# Reading a Helix-Built Interface on a Bacterial Helicase

The target is a bacterial helicase, or possibly one domain of it. Helicases are enzymes that separate the strands of nucleic acids.

Target sequence: MPKLNTFDVVIRTGARGPGAAPKWSINGFVVDFEQSKGGTGPGETFEGTANPGSFPHTLLIRGPESGAWDIEEARITYFTQGDQPYAVRLGAVTLDADADLNIWYERPQKVFDV

The binder is a small protein of 64 residues, and we begin with this version of it.

Starting design: SLKERLLLMRIRKEAKENPKYEEMLQDYENMYNRTMKIKSKKERAKHLKELRAILEEMVAEIDQ

This is the structural model for those sequences.
Amino acid sequence: MPKLNTFDVVIRTGARGPGAAPKWSINGFVVDFEQSKGGTGPGETFEGTANPGSFPHTLLIRGPESGAWDIEEARITYFTQGDQPYAVRLGAVTLDADADLNIWYERPQKVFDV
Amino acid sequence: SLKERLLLMRIRKEAKENPKYEEMLQDYENMYNRTMKIKSKKERAKHLKELRAILEEMVAEIDQ
Repeated sequence: MPKLNTFDVVIRTGARGPGAAPKWSINGFVVDFEQSKGGTGPGETFEGTANPGSFPHTLLIRGPESGAWDIEEARITYFTQGDQPYAVRLGAVTLDADADLNIWYERPQKVFDV
Repeated sequence: SLKERLLLMRIRKEAKENPKYEEMLQDYENMYNRTMKIKSKKERAKHLKELRAILEEMVAEIDQ
């Protein structure tokens, strides 16, 4: 389990979006983004920074409380302790009150021998 | 519980030689303290289940 100091997101919204800044959660604790730009309305790009400073077991971008959020693309950059930053790109997904985006399983896998 | 205490004993032994696991234990303890402050019994139980899974993942990593 690596320690995640910081992560950044850049999320592009398609046809439907809630408008408000999303929340994220780590290990079941729901948190607001500390620094953000843009929005989640139709066609908008959201940029957010979070500083968990913790060892994730689960890490989620939370779906909106109501309505749909059509994500066309999400880029997540991870700043783990002792490693170089790395980034992933996630393709299209729709979130809602019952669907969150898992951003821990989509990070690059480490080599088994390290 | 007894199972959680055994997992913690295992991790504490490893942490003596590896600062990463000492830091992970500190993080676990902070999350545990936050969890025990939750008023809702139902919500607290959800977090305690997550904390159990975290301990199991730590031990699984040690065993690799």

How does it sit? Helices 2 and 3 of the binder supply its contacts, mostly to loops of the target. On helix 2, Lys20, Glu23, Met24 and Asp27 gather around the target's Phe55, with Met1, Lys3 and Ser54 close by. Further along, Met31 and Arg34 reach the target's Phe29. On helix 3, His47 also meets Phe29, Glu50 and Ile54 lie against Asn27, Ala53 rests on His57, and Glu57 and Glu61 reach Met1.

Everything here is computed, not measured: a model predicts each interface and scores it, and the changes in binding are read from those scores. Whether any of these designs binds in reality is unknown. Each design below carries one mutation, made on the best design so far and compared with it.

## The Ser54–Phe55 loop and the start of the target chain

What happens if the binder's Asp27 becomes threonine, Asp27Thr? The aspartate hydrogen-bonds to the target's Ser54 and to the backbone of Phe55, and it lies against both residues.

Prediction: the design scores far below the starting design, which remains the best design so far. The model finds no placement it trusts, so there are no new contacts to read. Threonine is still polar but has no charge, which suggests that some polarity alone is not enough here.

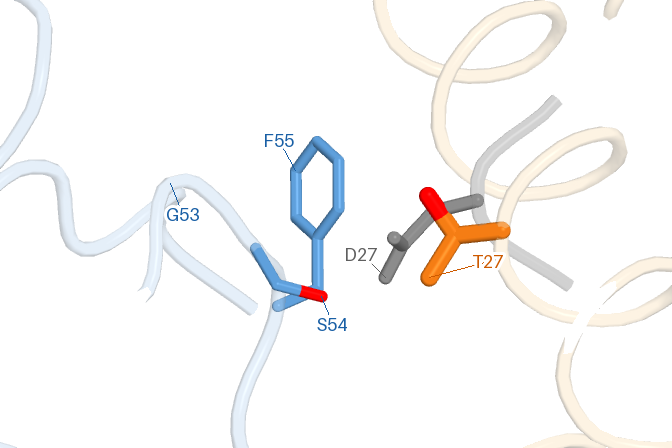
Close-up of Asp27Thr, with the old side chain in gray, the new one in orange and the target's Gly53, Ser54 and Phe55 in blue. Each close-up shows one of several predicted models, with close polar atoms joined by dashes; the description keeps to bonds found in a majority of the models.

Now the far end of helix 3. Glu61 of the binder hydrogen-bonds to the backbone of the target's Met1. What does reversing its charge do, with Glu61Lys?

Prediction: this one scores above the starting design and becomes the best design so far, so Lys61 is carried forward. The new lysine makes only slight contact with the target's Met1 and Glu106, and the binder's Ala53 loses its packing on His57. Lysine's positive charge may suit the nearby Glu106, but contacts this light don't fully explain the gain.

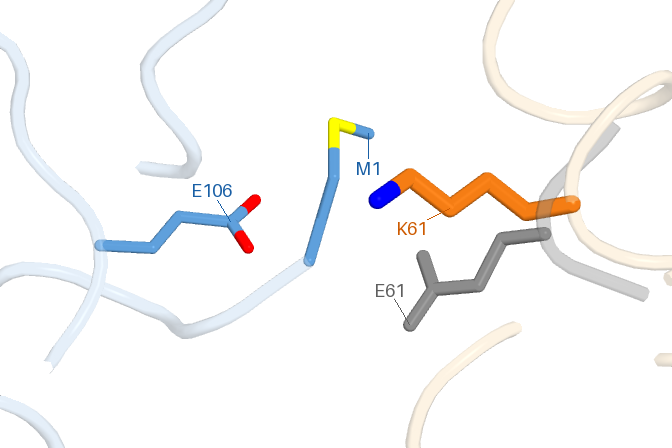
Close-up of Glu61Lys with the target's Met1 and Glu106.

## From Phe29 across to His57

The binder's His47 hydrogen-bonds to the backbone of the target's Gly28 and packs against Phe29. Would a larger aromatic ring serve as well, as in His47Trp?

Prediction: far below the best design so far, which stays unchanged. No reliable interface emerges from the model. Tryptophan keeps the aromatic character but is considerably bulkier, so a likely reason is that this spot has little room for the extra size.

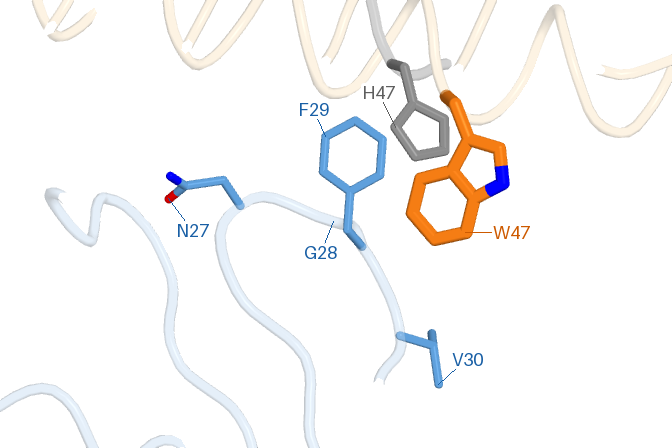
Close-up of His47Trp with the target's Asn27, Gly28, Phe29 and Val30.

Next, a small side chain. With Lys61 in place, the binder's Ala53 only grazes the target's His57. What does a negative charge do there, in Ala53Asp?

Prediction: the design scores above the previous best and replaces it, so Asp53 joins Lys61. Yet the new aspartate touches His57 as lightly as the alanine did. The contacts don't account for the improvement, and it is safer to leave the cause open.

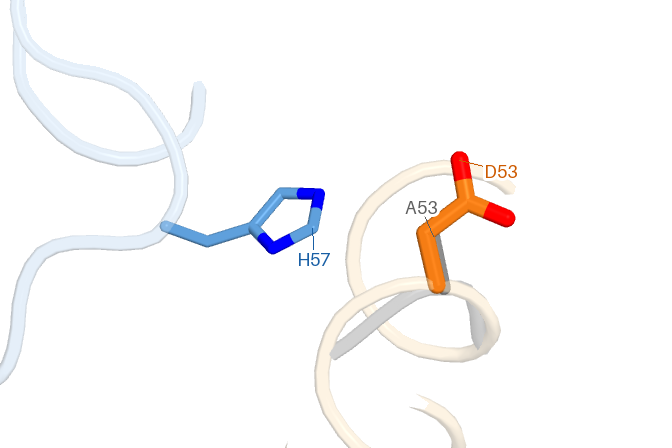
Close-up of Ala53Asp with the target's His57.

One greasy side chain can also be traded for another. The binder's Met58 lightly touches the target's Met1. Does its shape matter, as tested by Met58Ile?

Prediction: it scores level with the best design so far, and Met58 is kept. Isoleucine brushes both Met1 and His57, still lightly. Both side chains are hydrophobic and the contact is marginal either way, which probably explains why so little changes.

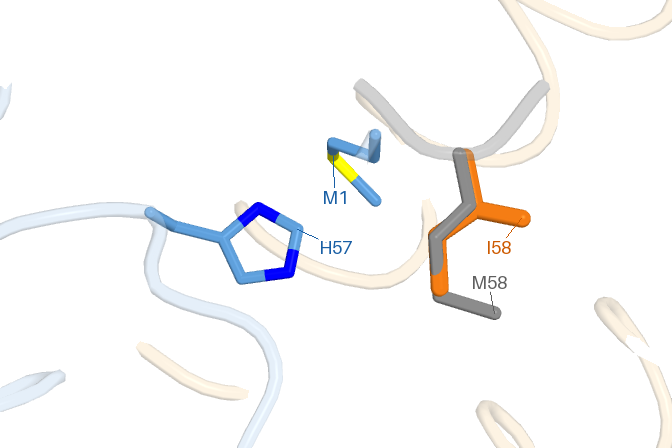
Close-up of Met58Ile with the target's Met1 and His57.

## Lys3, Phe55 and the Phe29 end of helix 2

The binder's Glu23 forms a salt bridge with the target's Lys3 and packs on both Lys3 and Phe55. What if the acid stays but the side chain is shortened, Glu23Asp?

Prediction: there is no real difference in score, and the best design so far keeps its glutamate. Aspartate holds the salt bridge to Lys3 and still packs on Phe55. The retained negative charge is the likely reason the change is tolerated.

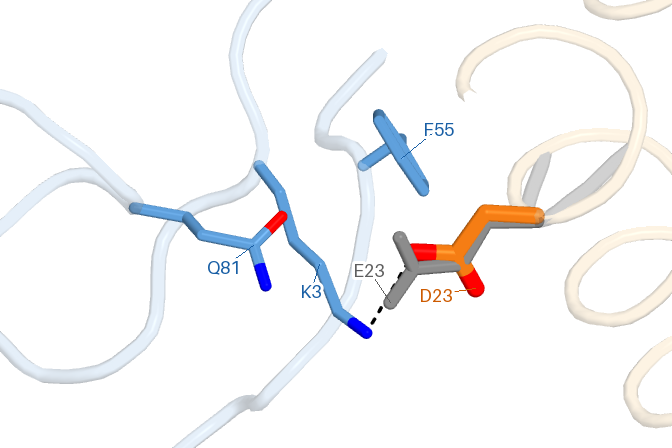
Close-up of Glu23Asp with the target's Lys3, Phe55 and Gln81.

And if the same position receives a proline, Glu23Pro, in place of the glutamate that pairs with Lys3 and rests on Phe55?

Prediction: the score falls far below that of the best design so far, which is retained. The modelled complex is too uncertain for its contacts to be described. Proline has no charge to offer Lys3, and it commonly disturbs helices, so either effect could be at work.

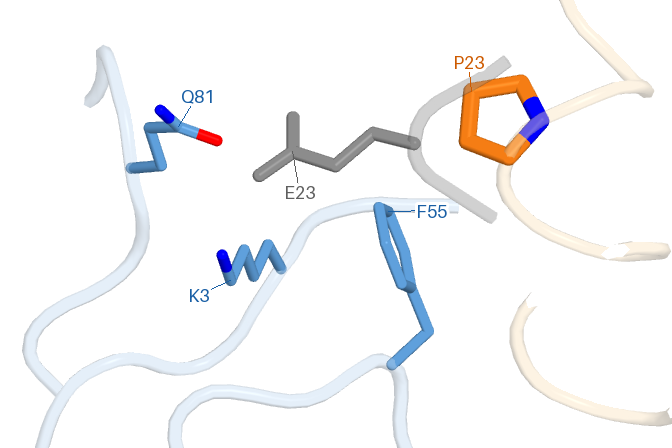
Close-up of Glu23Pro with the target's Lys3, Phe55 and Gln81.

Move along helix 2 to Arg34, which packs on the target's Phe29. Could an aromatic partner take over, with Arg34Phe?

Prediction: far below again, and Arg34 stays in the best design so far. The model cannot place this variant with confidence. Phenylalanine is large but uncharged, which hints that arginine's positive charge matters beside Phe29.

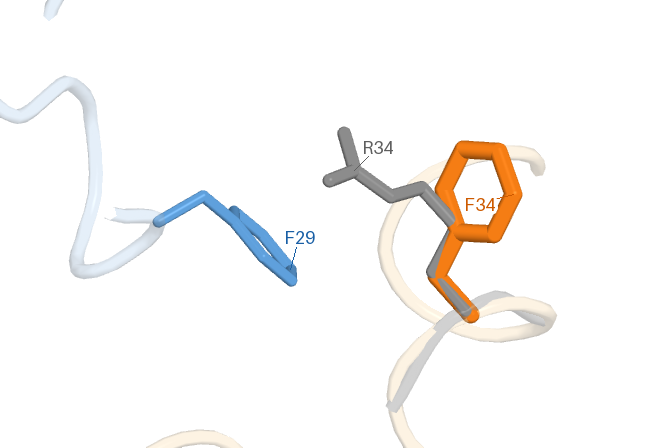
Close-up of Arg34Phe, laid onto the earlier design's pose, with the target's Phe29.

Back to Glu23, with its salt bridge to Lys3 and its packing on Lys3 and Phe55. Phe55 is greasy, so might a greasy side chain do, Glu23Leu?

Prediction: the best design so far scores far above this one and is not replaced. Once more, the model yields no dependable interface. Leucine could suit Phe55 but cannot pair with the charge on Lys3, and that loss is the probable cost.

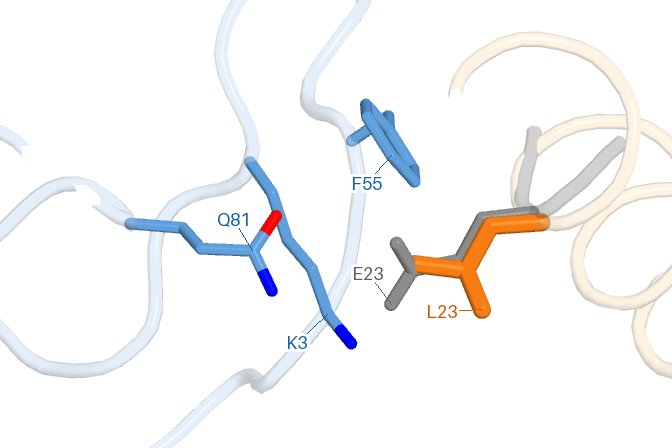
Close-up of Glu23Leu, laid onto the earlier design's pose, with the target's Lys3, Phe55 and Gln81.

What about a small hydrophobic residue where Arg34 meets the target's Phe29, Arg34Val?

Prediction: a large drop, so the design scores far below the best design so far and is set aside. Its predicted placement is unreliable. Valine is short and uncharged. Since neither it nor the larger phenylalanine replaces arginine, hydrophobic character alone seems insufficient here.

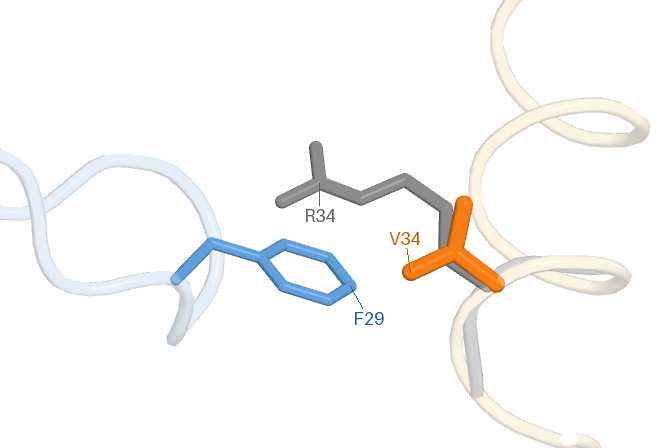
Close-up of Arg34Val, laid onto the earlier design's pose, with the target's Phe29.

## The Asn27–Thr58 stretch under helix 3

In the middle of helix 3, the binder's Glu50 packs on the target's Asn27 and hydrogen-bonds to Thr58. What follows from a longer, positively charged side chain, Glu50Arg?

Prediction: it scores far below the best design so far, which carries on with Glu50. No trustworthy arrangement is predicted, so the arginine's contacts remain unknown. Its size, its positive charge or both may be unwelcome; this mutation alone cannot separate them.

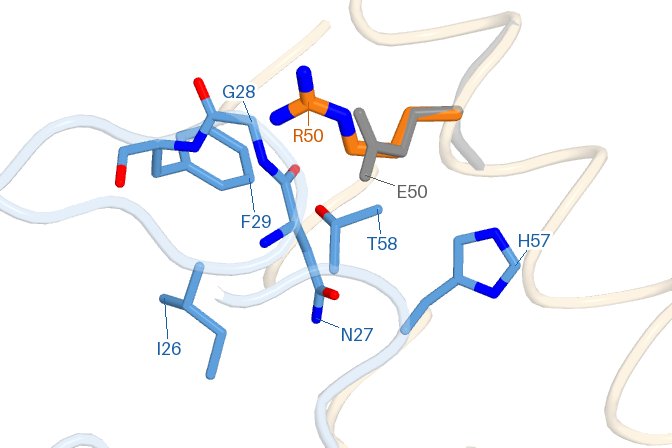
Close-up of Glu50Arg, laid onto the earlier design's pose, with the target's Ile26, Asn27, Gly28, Phe29, His57 and Thr58.

Now go the other way at the same position. Glu50 still packs on Asn27 and hydrogen-bonds to Thr58. What does a smaller, uncharged but polar residue do, Glu50Thr?

Prediction: the score rises above that of the best design so far, and Thr50 is carried forward with Lys61 and Asp53. Threonine keeps the packing on Asn27 but gives up the hydrogen bond to Thr58. One hydrogen bond fewer, yet a better score: perhaps a compact side chain simply suits this spot better.

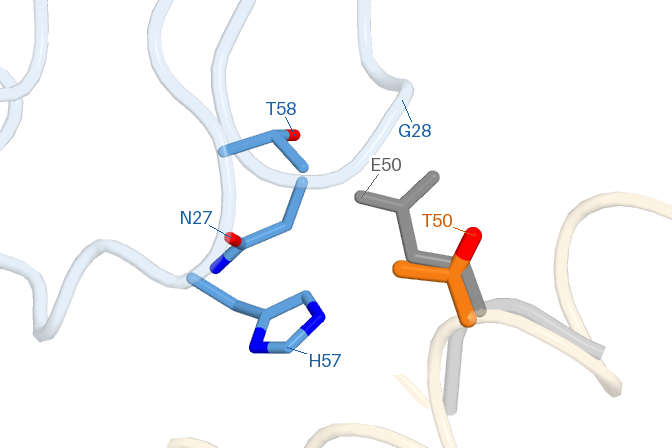
Close-up of Glu50Thr with the target's Asn27, Gly28, His57 and Thr58.

## Met1, Phe55 and the core of the contact

The binder's Met24 packs on both Met1 and Phe55 of the target. Can a more polar ring fill the same role, Met24His?

Prediction: far below the best design so far, so Met24 stays. The histidine still packs on Phe55 but no longer on Met1. Elsewhere, Lys20 loses its packing on Phe55, Glu23 its salt bridge with Lys3, and Asp53 its packing on His57. Histidine is less hydrophobic than methionine, a plausible reason for its weaker hold between two greasy residues.

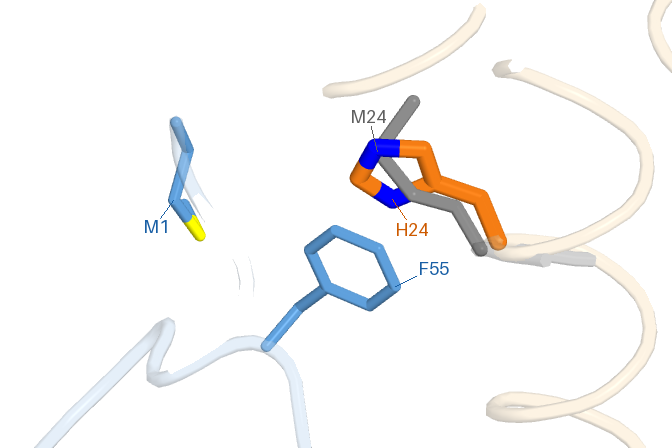
Close-up of Met24His with the target's Met1 and Phe55.

On helix 3, the binder's Ile54 packs against the target's Asn27 and His57. Both neighbors have polar side chains, so would a polar residue fit, Ile54Asn?

Prediction: this design also scores far below the best design so far, which is unchanged. The model offers no firm position for it. Asparagine gives up isoleucine's hydrophobic surface, and the interface probably relies on that surface even beside polar neighbors.

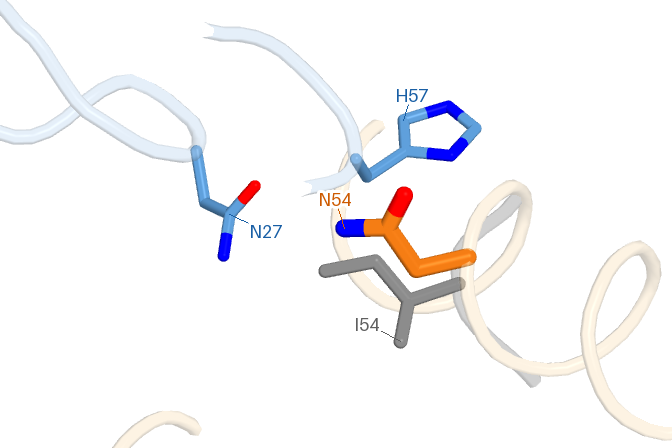
Close-up of Ile54Asn, laid onto the earlier design's pose, with the target's Asn27 and His57.

What if the charge at position 23 is reversed outright, Glu23Lys? The glutamate is salt-bridged to the target's Lys3 and packs on Phe55.

Prediction: the score drops far below the best design so far, and Glu23 is retained. The interface can't be modelled with confidence. A lysine facing Lys3 would set two positive charges against each other, which is the likeliest trouble.

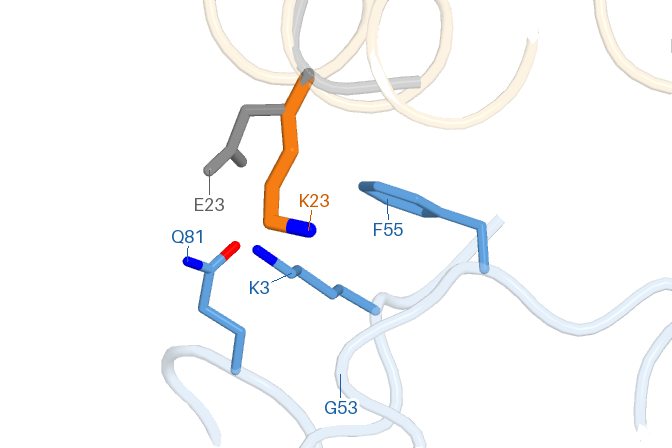
Close-up of Glu23Lys, laid onto the earlier design's pose, with the target's Lys3, Gly53, Phe55 and Gln81.

The binder's Lys20 does two jobs: it hydrogen-bonds to the backbone of the target's Met1 and packs on Phe55. Is an aromatic residue a fair exchange, Lys20Phe?

Prediction: it scores below the best design so far, a plain loss though not one of the largest, and Lys20 remains. Phenylalanine still packs on Phe55, and the binder's Glu23 gains a hydrogen bond to Gln81. The bond to Met1 is gone, however, since phenylalanine's side chain cannot make one, and that may outweigh the gain.

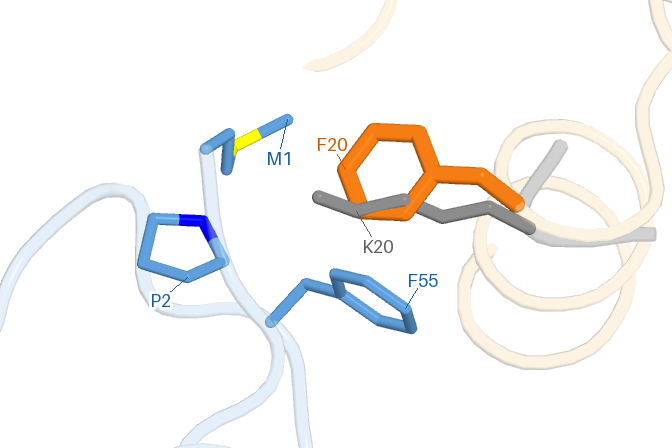
Close-up of Lys20Phe with the target's Met1, Pro2 and Phe55.

Asp27 hydrogen-bonds to Ser54 and to the backbone of Phe55, packing on both. What if it becomes fully hydrophobic, Asp27Leu?

Prediction: far below the best design so far, which keeps Asp27. No confident interface comes out of the model. Leucine cannot make these hydrogen bonds, and like threonine it lacks the negative charge.

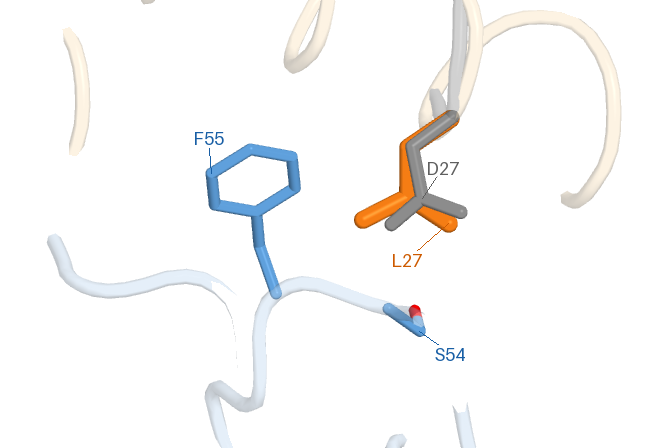
Close-up of Asp27Leu, laid onto the earlier design's pose, with the target's Ser54 and Phe55.

Finally, the binder's Glu57 packs on the target's Met1 and hydrogen-bonds to His57. Does a greasy side chain beside Met1 make up for losing that bond, Glu57Leu?

Prediction: it does not, as the design scores far below the best design so far, which stands. The model's placement is too doubtful to interpret. Leucine might suit Met1, but it cannot hydrogen-bond to His57, and that is the probable weakness.

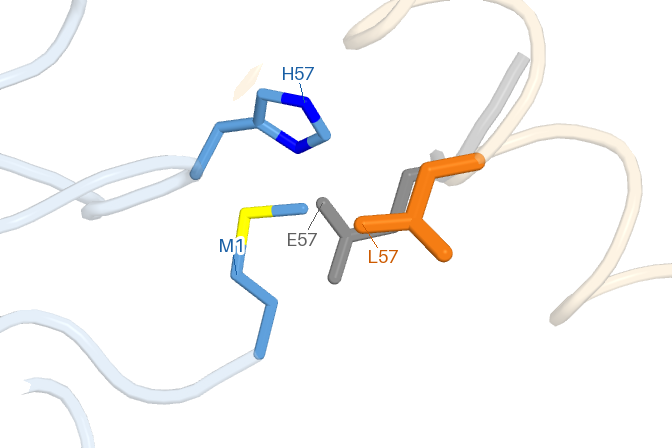
Close-up of Glu57Leu with the target's Met1 and His57.

## The whole interface

The overall best is therefore the design carrying Glu61Lys, Ala53Asp and Glu50Thr together. It scores far above the starting design, and its interface is predicted with confidence. Thr50 packs on the target's Asn27, Asp53 on His57 and Lys61 on Met1, while the helix 2 contacts of the starting design persist.

Final design: SLKERLLLMRIRKEAKENPKYEEMLQDYENMYNRTMKIKSKKERAKHLKTLRDILEEMVAKIDQ

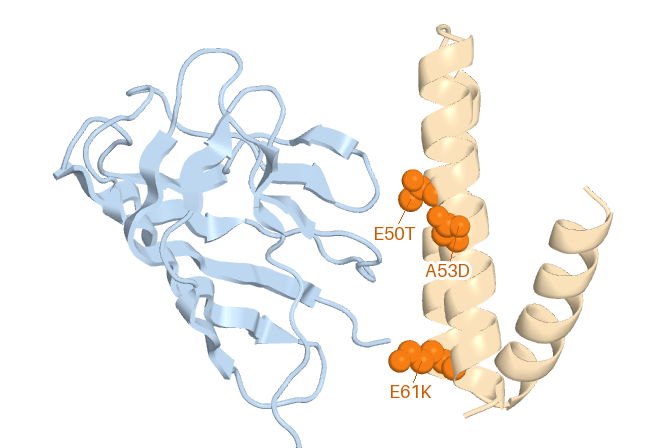
The whole final complex, with the target in pale blue, the binder in pale orange and the side chains that differ from the start as orange spheres.

## What this target wants from a binder

The predictions favor an acid at position 23, facing the target's Lys3. Glutamate and aspartate score alike, while proline, leucine and lysine all fall far behind. They also favor aspartate at 27, beside Ser54 and Phe55, where neither threonine nor leucine will do.

Around Phe55 and Met1, they favor lysine at 20, methionine at 24 and glutamate at 57, each over the single replacement tried. Near Phe29, arginine at 34 is preferred to both phenylalanine and valine, and histidine at 47 to the bulkier tryptophan. Isoleucine at 54 supplies hydrophobic surface that asparagine does not.

Helix 3 also has room for improvement: threonine at 50 scores above glutamate, with arginine far below, and aspartate at 53 and lysine at 61 each raise the score, for reasons the contacts leave partly or wholly open. Position 58 tolerates either methionine or isoleucine.

What should a designer avoid? The predictions warn against removing the charge at 23, 27 or 34, against extra bulk at 47, and against assuming that a greasy residue is welcome wherever the target shows a greasy neighbor. They also caution against counting hydrogen bonds: Glu50Thr loses one and still scores higher.